# Reviewing a minibinder against a Nakamurella monooxygenase

The binder covers a largely helical surface of an antibiotic biosynthesis monooxygenase from Nakamurella, where aliphatic and aromatic side chains lie beside arginines and a short polar stretch. All structures are modelled, and effects on binding are predicted from those interfaces rather than measured.

Target sequence: MFVLVAHFRVQGSDSVQIPPEAVEPLALLAASPDCLRLHFAHSTESAERFVLVAEFESAASYRRALAPWPIRMTVIPWLSTAEPQNTEVSEVLFAALDGTVVVSEPTVPEPGR

Starting binder, 63 residues: QEFSPEEIEEARNYIAFLYRLDGLPDEDGEPTEEDVEALLYYLRNYGDYRYFFEYFYEKYYGR

Modelled complex:
Amino acid sequence: MFVLVAHFRVQGSDSVQIPPEAVEPLALLAASPDCLRLHFAHSTESAERFVLVAEFESAASYRRALAPWPIRMTVIPWLSTAEPQNTEVSEVLFAALDGTVVVSEPTVPEPGR
Amino acid sequence: QEFSPEEIEEARNYIAFLYRLDGLPDEDGEPTEEDVEALLYYLRNYGDYRYFFEYFYEKYYGR
Repeated sequence: MFVLVAHFRVQGSDSVQIPPEAVEPLALLAASPDCLRLHFAHSTESAERFVLVAEFESAASYRRALAPWPIRMTVIPWLSTAEPQNTEVSEVLFAALDGTVVVSEPTVPEPGR
Repeated sequence: QEFSPEEIEEARNYIAFLYRLDGLPDEDGEPTEEDVEALLYYLRNYGDYRYFFEYFYEKYYGR
């Protein structure tokens, strides 16, 4: 299991609604068969901040999700505006759902990419 | 051609993202001036990423 976490700041926003620039990218990414789960959320602490959390089965699955031309032309430009501008996918080592815990052995021996 | 600092930064961020995603180049992932200039040129002249991505694919994946 791998997770993409991206933080966004919409300057001057006092709205809890999905920013217009995020609507199409979110729809395209969510429609990918390689995207297992996606949440886009507004910060309870900062009116201008939003977060994307998306889950993929593997690093290869993540790269496959971002390979199509529509994604590279629409989603990636939006993702590249994240702050910090070093958006990465991370391997999940510990997961829990409704008290069920899964601890996973690392599969990526390389340093964080 | 004249580009604003914001346009240049956006172009650099997009290209750096593609480098990380595709594992290109093999180094620290800093955008080259050639790639940044190409992206800005194609966005200015064609209004989308399509021709830039054809350039990019040919350069890094082409024969």

On the binder's first helix, Y14, F17, L18 and L21 gather around target L66 and I76. Binder N13 hydrogen-bonds to target Q85, and binder D22 forms a salt bridge with target R72. From the third helix, Y49 meets target M73 and P77, while F53 meets target W69 and R72.

Each candidate is built from, and compared with, the current lead, initially this starting design. All swaps are in the binder.

## N13D + F17Q

Status of N13D + F17Q: predicted affinity falls far below the current lead's. No reliable bound arrangement emerges. F17 originally covers target L66, I76, L79, S80 and T87, a mostly nonpolar patch that probably suits glutamine poorly. N13D also puts a charge on the partner of target Q85, so either swap could be responsible.

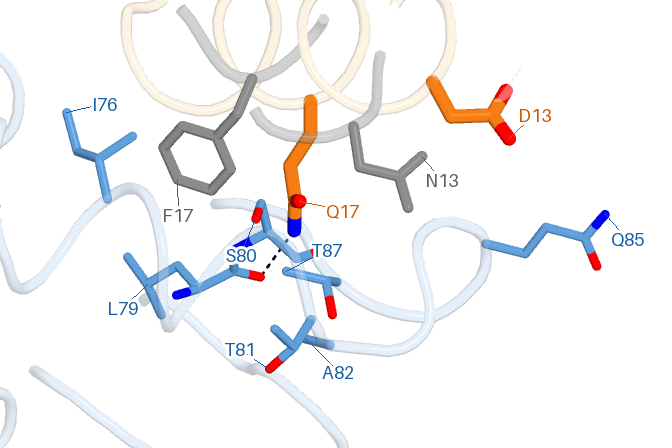
F17Q and N13D near target I76, L79 and Q85, with old side chains gray, new ones orange and target residues blue. Each close-up shows one of several predicted models, with close polar atoms joined by dashes; the text goes by what most predictions agree on, which may be fewer bonds.

## E10I + L21I

The E10I + L21I variant is predicted to engage the target far more strongly. Where E10 has no lasting contact, isoleucine lies against target S80 and T81, plausibly burying more surface. Position 21 keeps target L66 and trades Y62 and R63 for A67 and I76.

Binder N13 moves its hydrogen bond from target Q85 to the S80 backbone, and the backbone of binder Y14 also bonds to that serine. F17 loses target S80, and L18 loses target I76. The credit cannot be divided, and both swaps enter the lead.

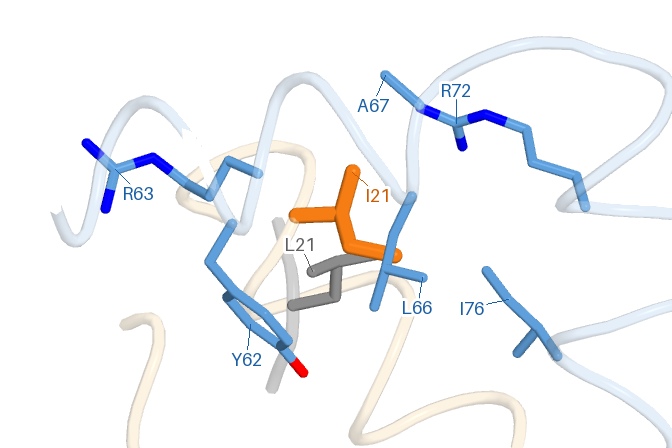
L21I among target Y62, R63, L66, A67 and I76.

## I21V + E27R

With I21V + E27R, predicted recognition of the target is poorer. The shorter valine holds target L66 and A67 but no longer reaches I76. That may contribute, though the charge reversal at loop position 27, away from the interface, is not tested separately.

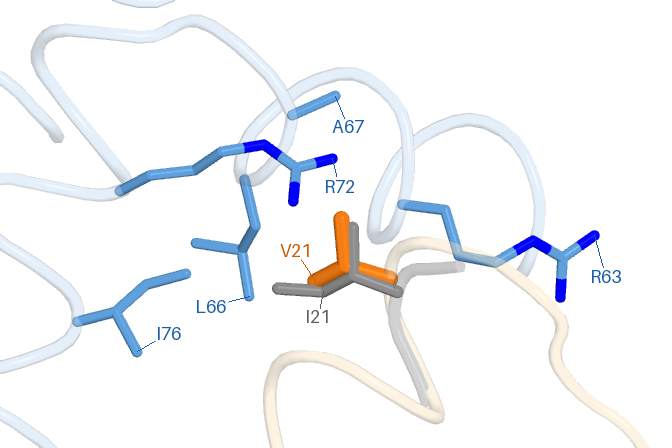
I21V beside target L66, A67 and I76.

## F17Y

Per the model, binding after F17Y moves downward. Tyrosine keeps target I76 and L79 and adds L66 and T87, while binder I21 loses target I76. A hydroxyl may be costly in these nonpolar surroundings, but the contacts do not settle the cause.

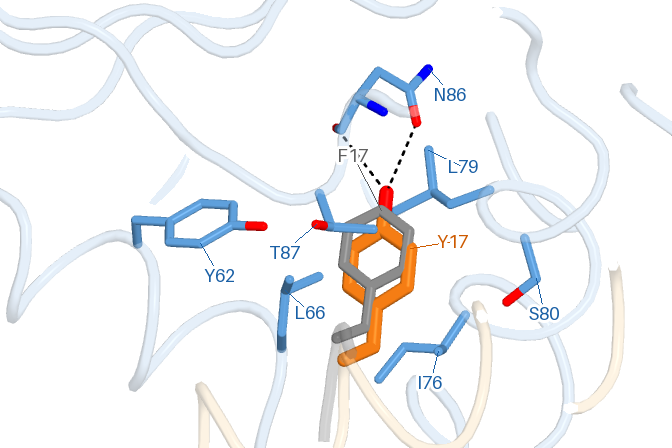
F17Y near target L66, I76, L79 and T87.

## I10Q + F17H + R20D

The I10Q + F17H + R20D candidate is predicted to bind far more weakly. Q10 still meets target S80 and T81, but H17 keeps I76 and loses L79. Whereas R20 only grazes target R63, D20 makes a salt bridge and a backbone hydrogen bond with it. Reduced hydrophobicity at 10 and 17 may outweigh that pairing.

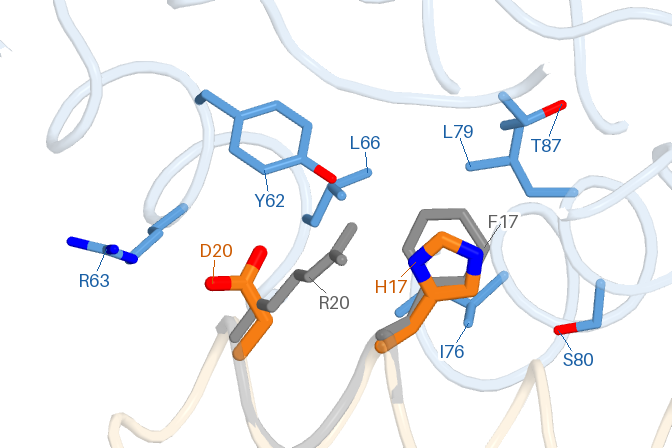
F17H and R20D with target R63, I76 and L79.

## E9F

Within the binder, E9F decreases predicted affinity. Phenylalanine retains glutamate's contact with target P84 and adds E83. The added contact does not explain the decline, although this loop may offer a large ring little burial.

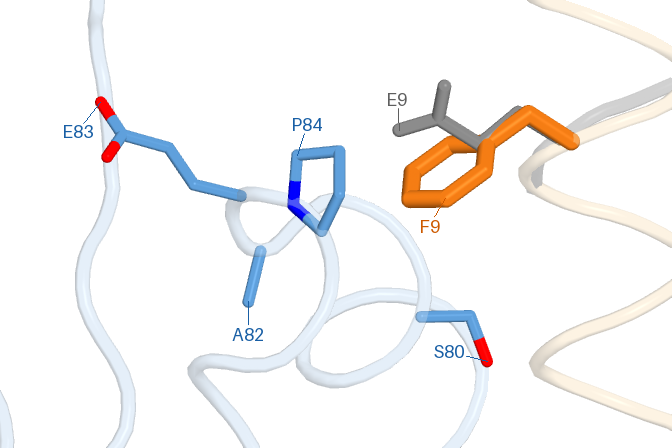
E9F beside target E83 and P84.

## F17Y + R20D + R50E

Status of F17Y + R20D + R50E: predicted affinity improves. D20 replaces a like-charged neighbor of target R63 with a salt bridge. Y17 adds target L66 to I76 and L79, while binder I21 again loses target I76. R50 brushes target W69 and M73, and E50 only the methionine.

Since F17Y alone is unfavorable, the charge changes are the likelier source of the gain, though neither is isolated. All three swaps carry forward.

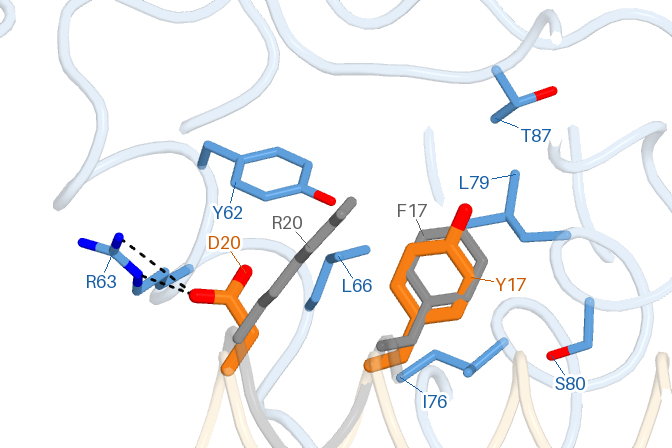
F17Y and R20D near target R63, L66, I76 and L79.

## I21V + F53W + Y57F

The I21V + F53W + Y57F variant is expected to engage the target about as strongly as the current lead. Each position keeps its target partners: L66 and A67 for V21; W69, R72 and M73 for W53; and W69 for F57. Valine may be tolerable because I21 already lacks the target I76 contact, or the swaps may offset one another. None is adopted.

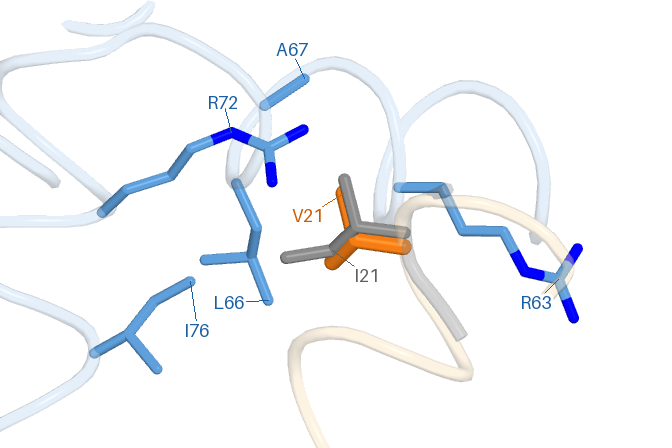
I21V near target L66, A67 and I76.

## E9A + I21W

With E9A + I21W, modelled recognition is far poorer. The binder cannot be placed with confidence. Alanine trims the side chain touching target P84, but the stronger suspect is tryptophan, probably too bulky for isoleucine's place against target L66 and A67.

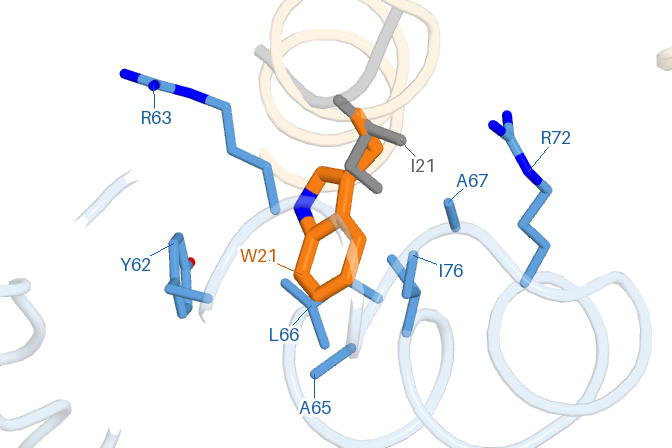
I21W laid onto the earlier design's pose, near target L66, A67 and I76.

## Y14L + D20F

Per the model, binding after Y14L + D20F declines. Leucine keeps target P77 and the backbone bond to S80, but gives up I76 and tyrosine's hydrogen bond to the R72 backbone. F20 spreads over target Y62, R63 and L66, with a backbone bond to that arginine but no salt bridge.

Binder I21 gains target R63 and I76, while Y49 loses target M73. The new contacts apparently fail to repay the lost polar pairings.

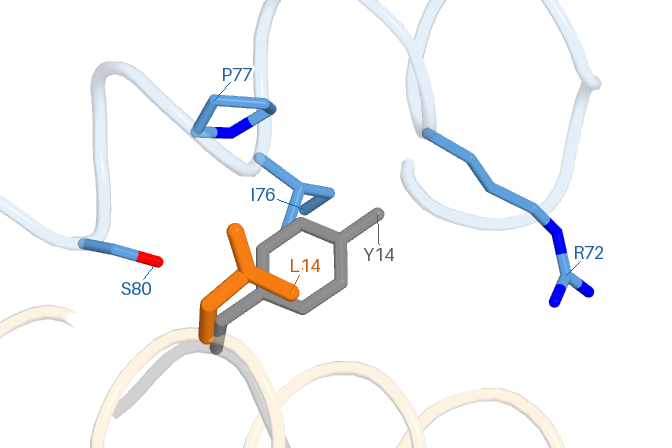
Y14L beside target R72, I76, P77 and S80.

## E9D

The E9D candidate is predicted to bind about as strongly as the current lead. The shorter acid lets go of target P84, and binder Y57 loses target W69, suggesting that neither contact is essential. The lead keeps E9.

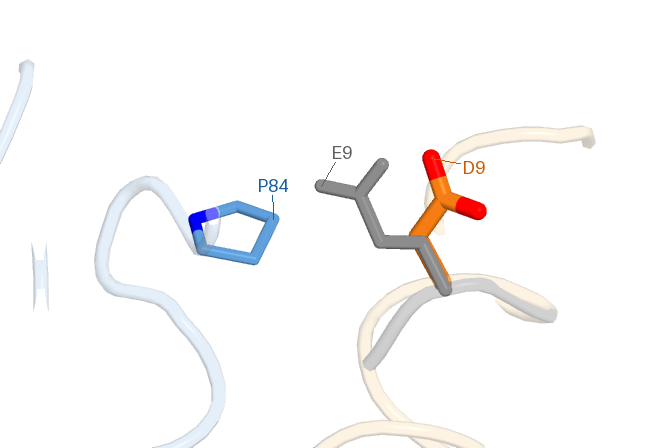
E9D near target P84.

## G47Y + D48S + F53Y

Together, G47Y + D48S + F53Y sharply decrease predicted affinity. The model finds no dependable complex. F53 lies against target W69, R72 and M73 in the lead, whereas loop residues 47 and 48 make no sustained contact. Replacing a flexible glycine and an aspartate just before the third helix could disturb its placement.

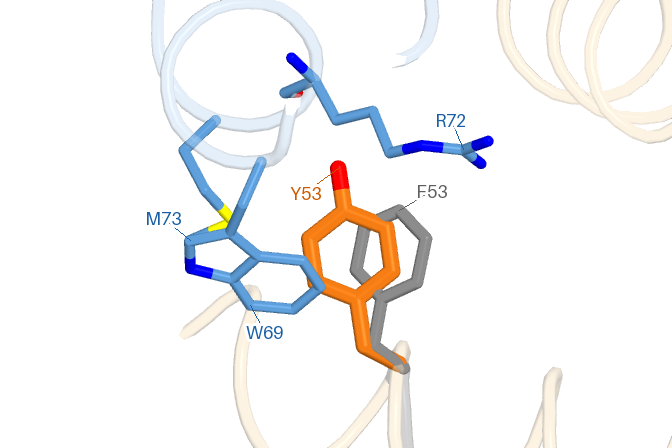
F53Y laid onto the earlier design's pose, beside target W69, R72 and M73.

## F53Y

Status of F53Y alone: predicted affinity improves. Tyrosine keeps target W69, R72 and M73, while binder E50 gains contact with that tryptophan and Y57 loses it. A polar-tipped ring may suit this mixed surface, although no new hydrogen bond appears. The swap joins the lead, and the previous candidate's collapse now points toward its loop swaps.

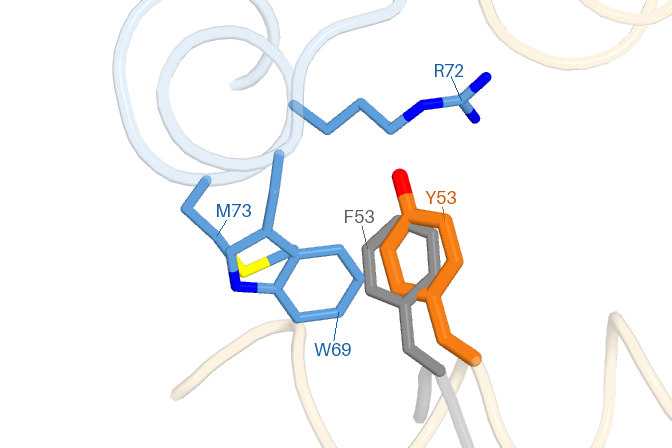
F53Y against target W69, R72 and M73.

## R63Q

The R63Q variant is predicted to engage the target about as strongly as before. This is the binder's own last residue, distinct from target R63. Neither side chain holds a contact, which fits the outcome, and the arginine stays.

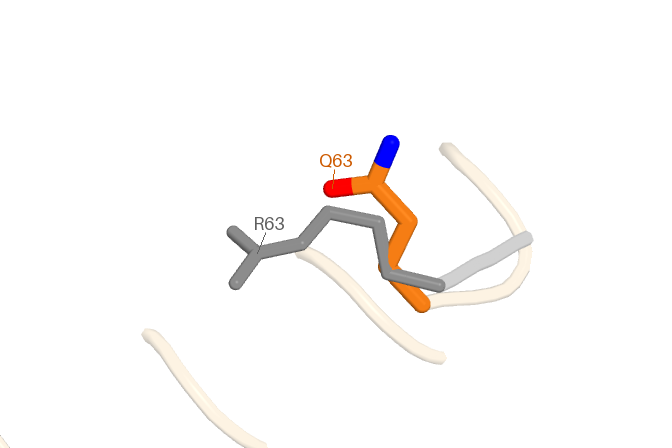
R63Q, with no target residue close enough to draw.

## E6K + E9F + A38T

With E6K + E9F + A38T, predicted recognition is far poorer. F9 again adds target E83 to P84, while positions 6 and 38 remain off the interface. Contacts do not account for a drop this large; altered charge or helix stability might.

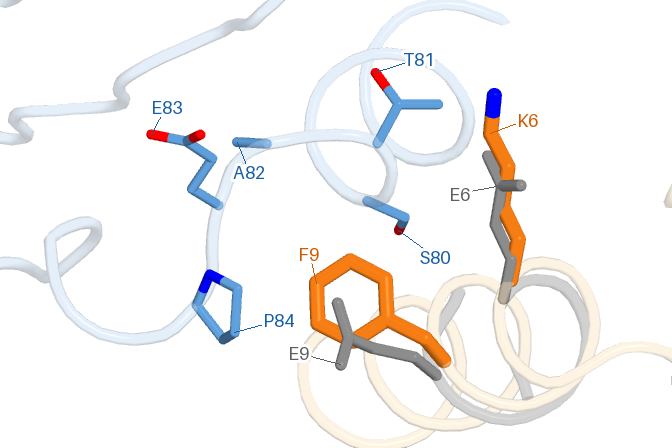
E9F and E6K near target S80, E83 and P84.

## I21F

Per the model, binding after I21F moves steeply downward. No trustworthy docking remains. This single swap isolates position 21 and, alongside the tryptophan candidate, suggests that the space by target L66 and A67 cannot accommodate an aromatic ring.

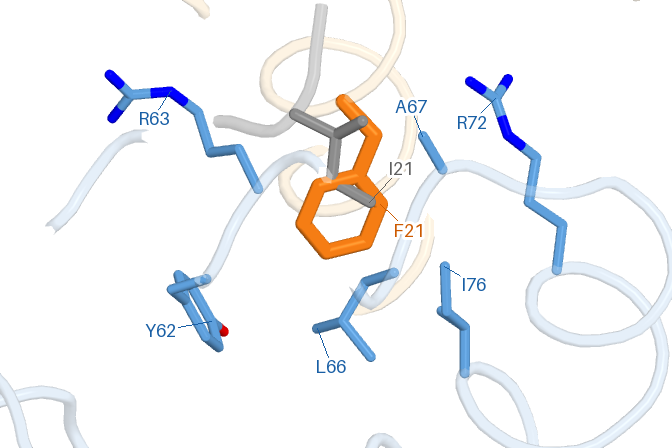
I21F near target L66, A67 and I76.

## P5E + E9F + E54K

The P5E + E9F + E54K candidate is predicted to bind far more weakly. F9 retains target P84, and positions 5 and 54 stay out of contact. However, the binder settles differently, and its E50 loses target W69. An indirect effect seems plausible, but cannot be assigned to one swap.

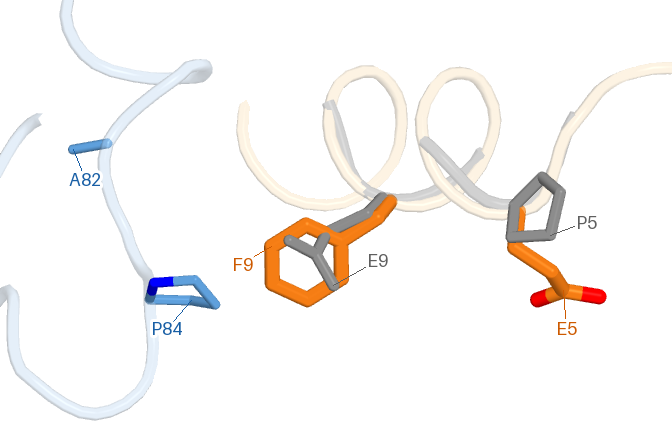
E9F and P5E near target A82 and P84.

## Y14F + D22Y

Within the binder, Y14F + D22Y greatly decreases predicted affinity. F14 touches target I76, P77 and S80, but lacks the hydroxyl that bonds to the R72 backbone, and the bond to S80 also disappears. Y22 replaces the salt bridge to target R72 with a hydrogen bond.

Binder Y53 gains a bond to that arginine's backbone and I21 regains target I76, while Y17 loses target L66. Changing both established partners of target R72 probably drives the loss.

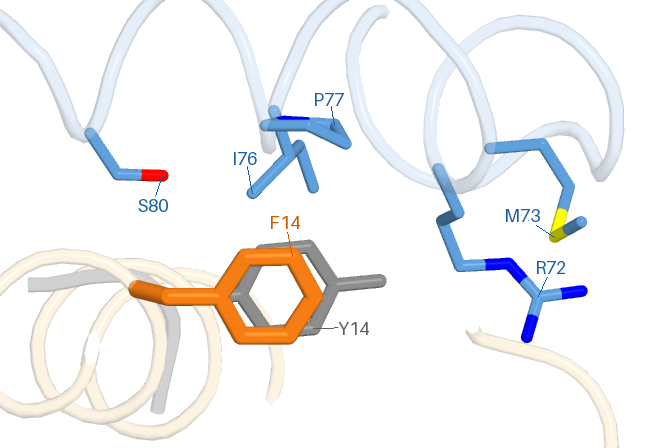
Y14F beside target R72, I76, P77 and S80.

## E9F + Y55W + Y61F

Status of E9F + Y55W + Y61F: predicted affinity is roughly retained. F9 keeps target P84, and positions 55 and 61 remain clear of the target. Binder Y57 gains a hydrogen bond to target R72, while Y53 loses target M73. The cost of E9F thus appears to depend on context. These swaps are not carried forward.

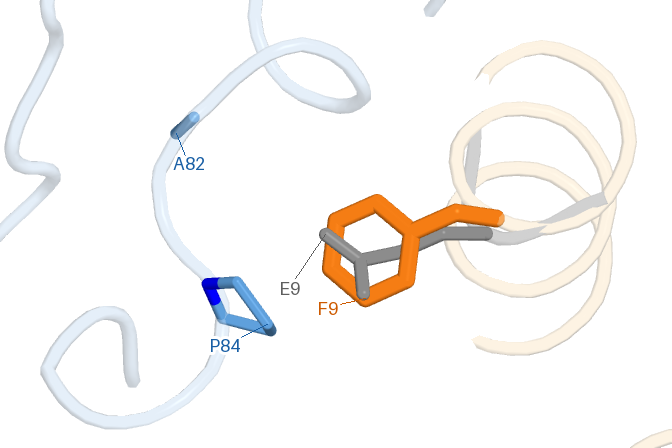
E9F beside target A82 and P84.

## The resulting design

The best design is the lead established by F53Y, carrying E10I + F17Y + R20D + L21I + R50E + F53Y. Its interface is modelled with confidence, and it is predicted to bind far better than the start.

Final binder: QEFSPEEIEIARNYIAYLYDIDGLPDEDGEPTEEDVEALLYYLRNYGDYEYFYEYFYEKYYGR

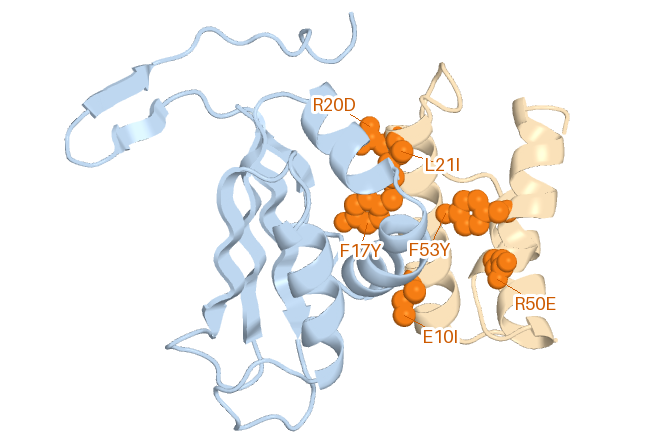
The whole final complex, with the target pale blue, the binder pale orange and side chains that differ from the start as orange spheres.

## What this target wants

The predictions favor a first helix that lays nonpolar side chains along the target: isoleucine at 10 against target S80 and T81, a six-membered aromatic ring at 17 over target I76 and L79, and a compact aliphatic residue at 21 against target L66 and A67. Tyrosine at 17 succeeds only alongside other swaps.

Around these, they favor acids at 20 and 22 facing target R63 and R72, tyrosine at 14 bonding to the target R72 backbone, and N13 at the target S80 backbone. Most of these preferences rest on combined swaps or retained contacts. On the third helix, Y49 covers target M73 and P77, E50 touches target W69, and tyrosine at 53 is individually supported over phenylalanine.

The predictions argue against aromatics at 21 and, less directly, against glutamine or histidine at 17, removing the Y14 hydroxyl or the acids at 20 and 22, and altering loop positions 47 and 48. Phenylalanine at 9 brings no predicted gain in any background tried.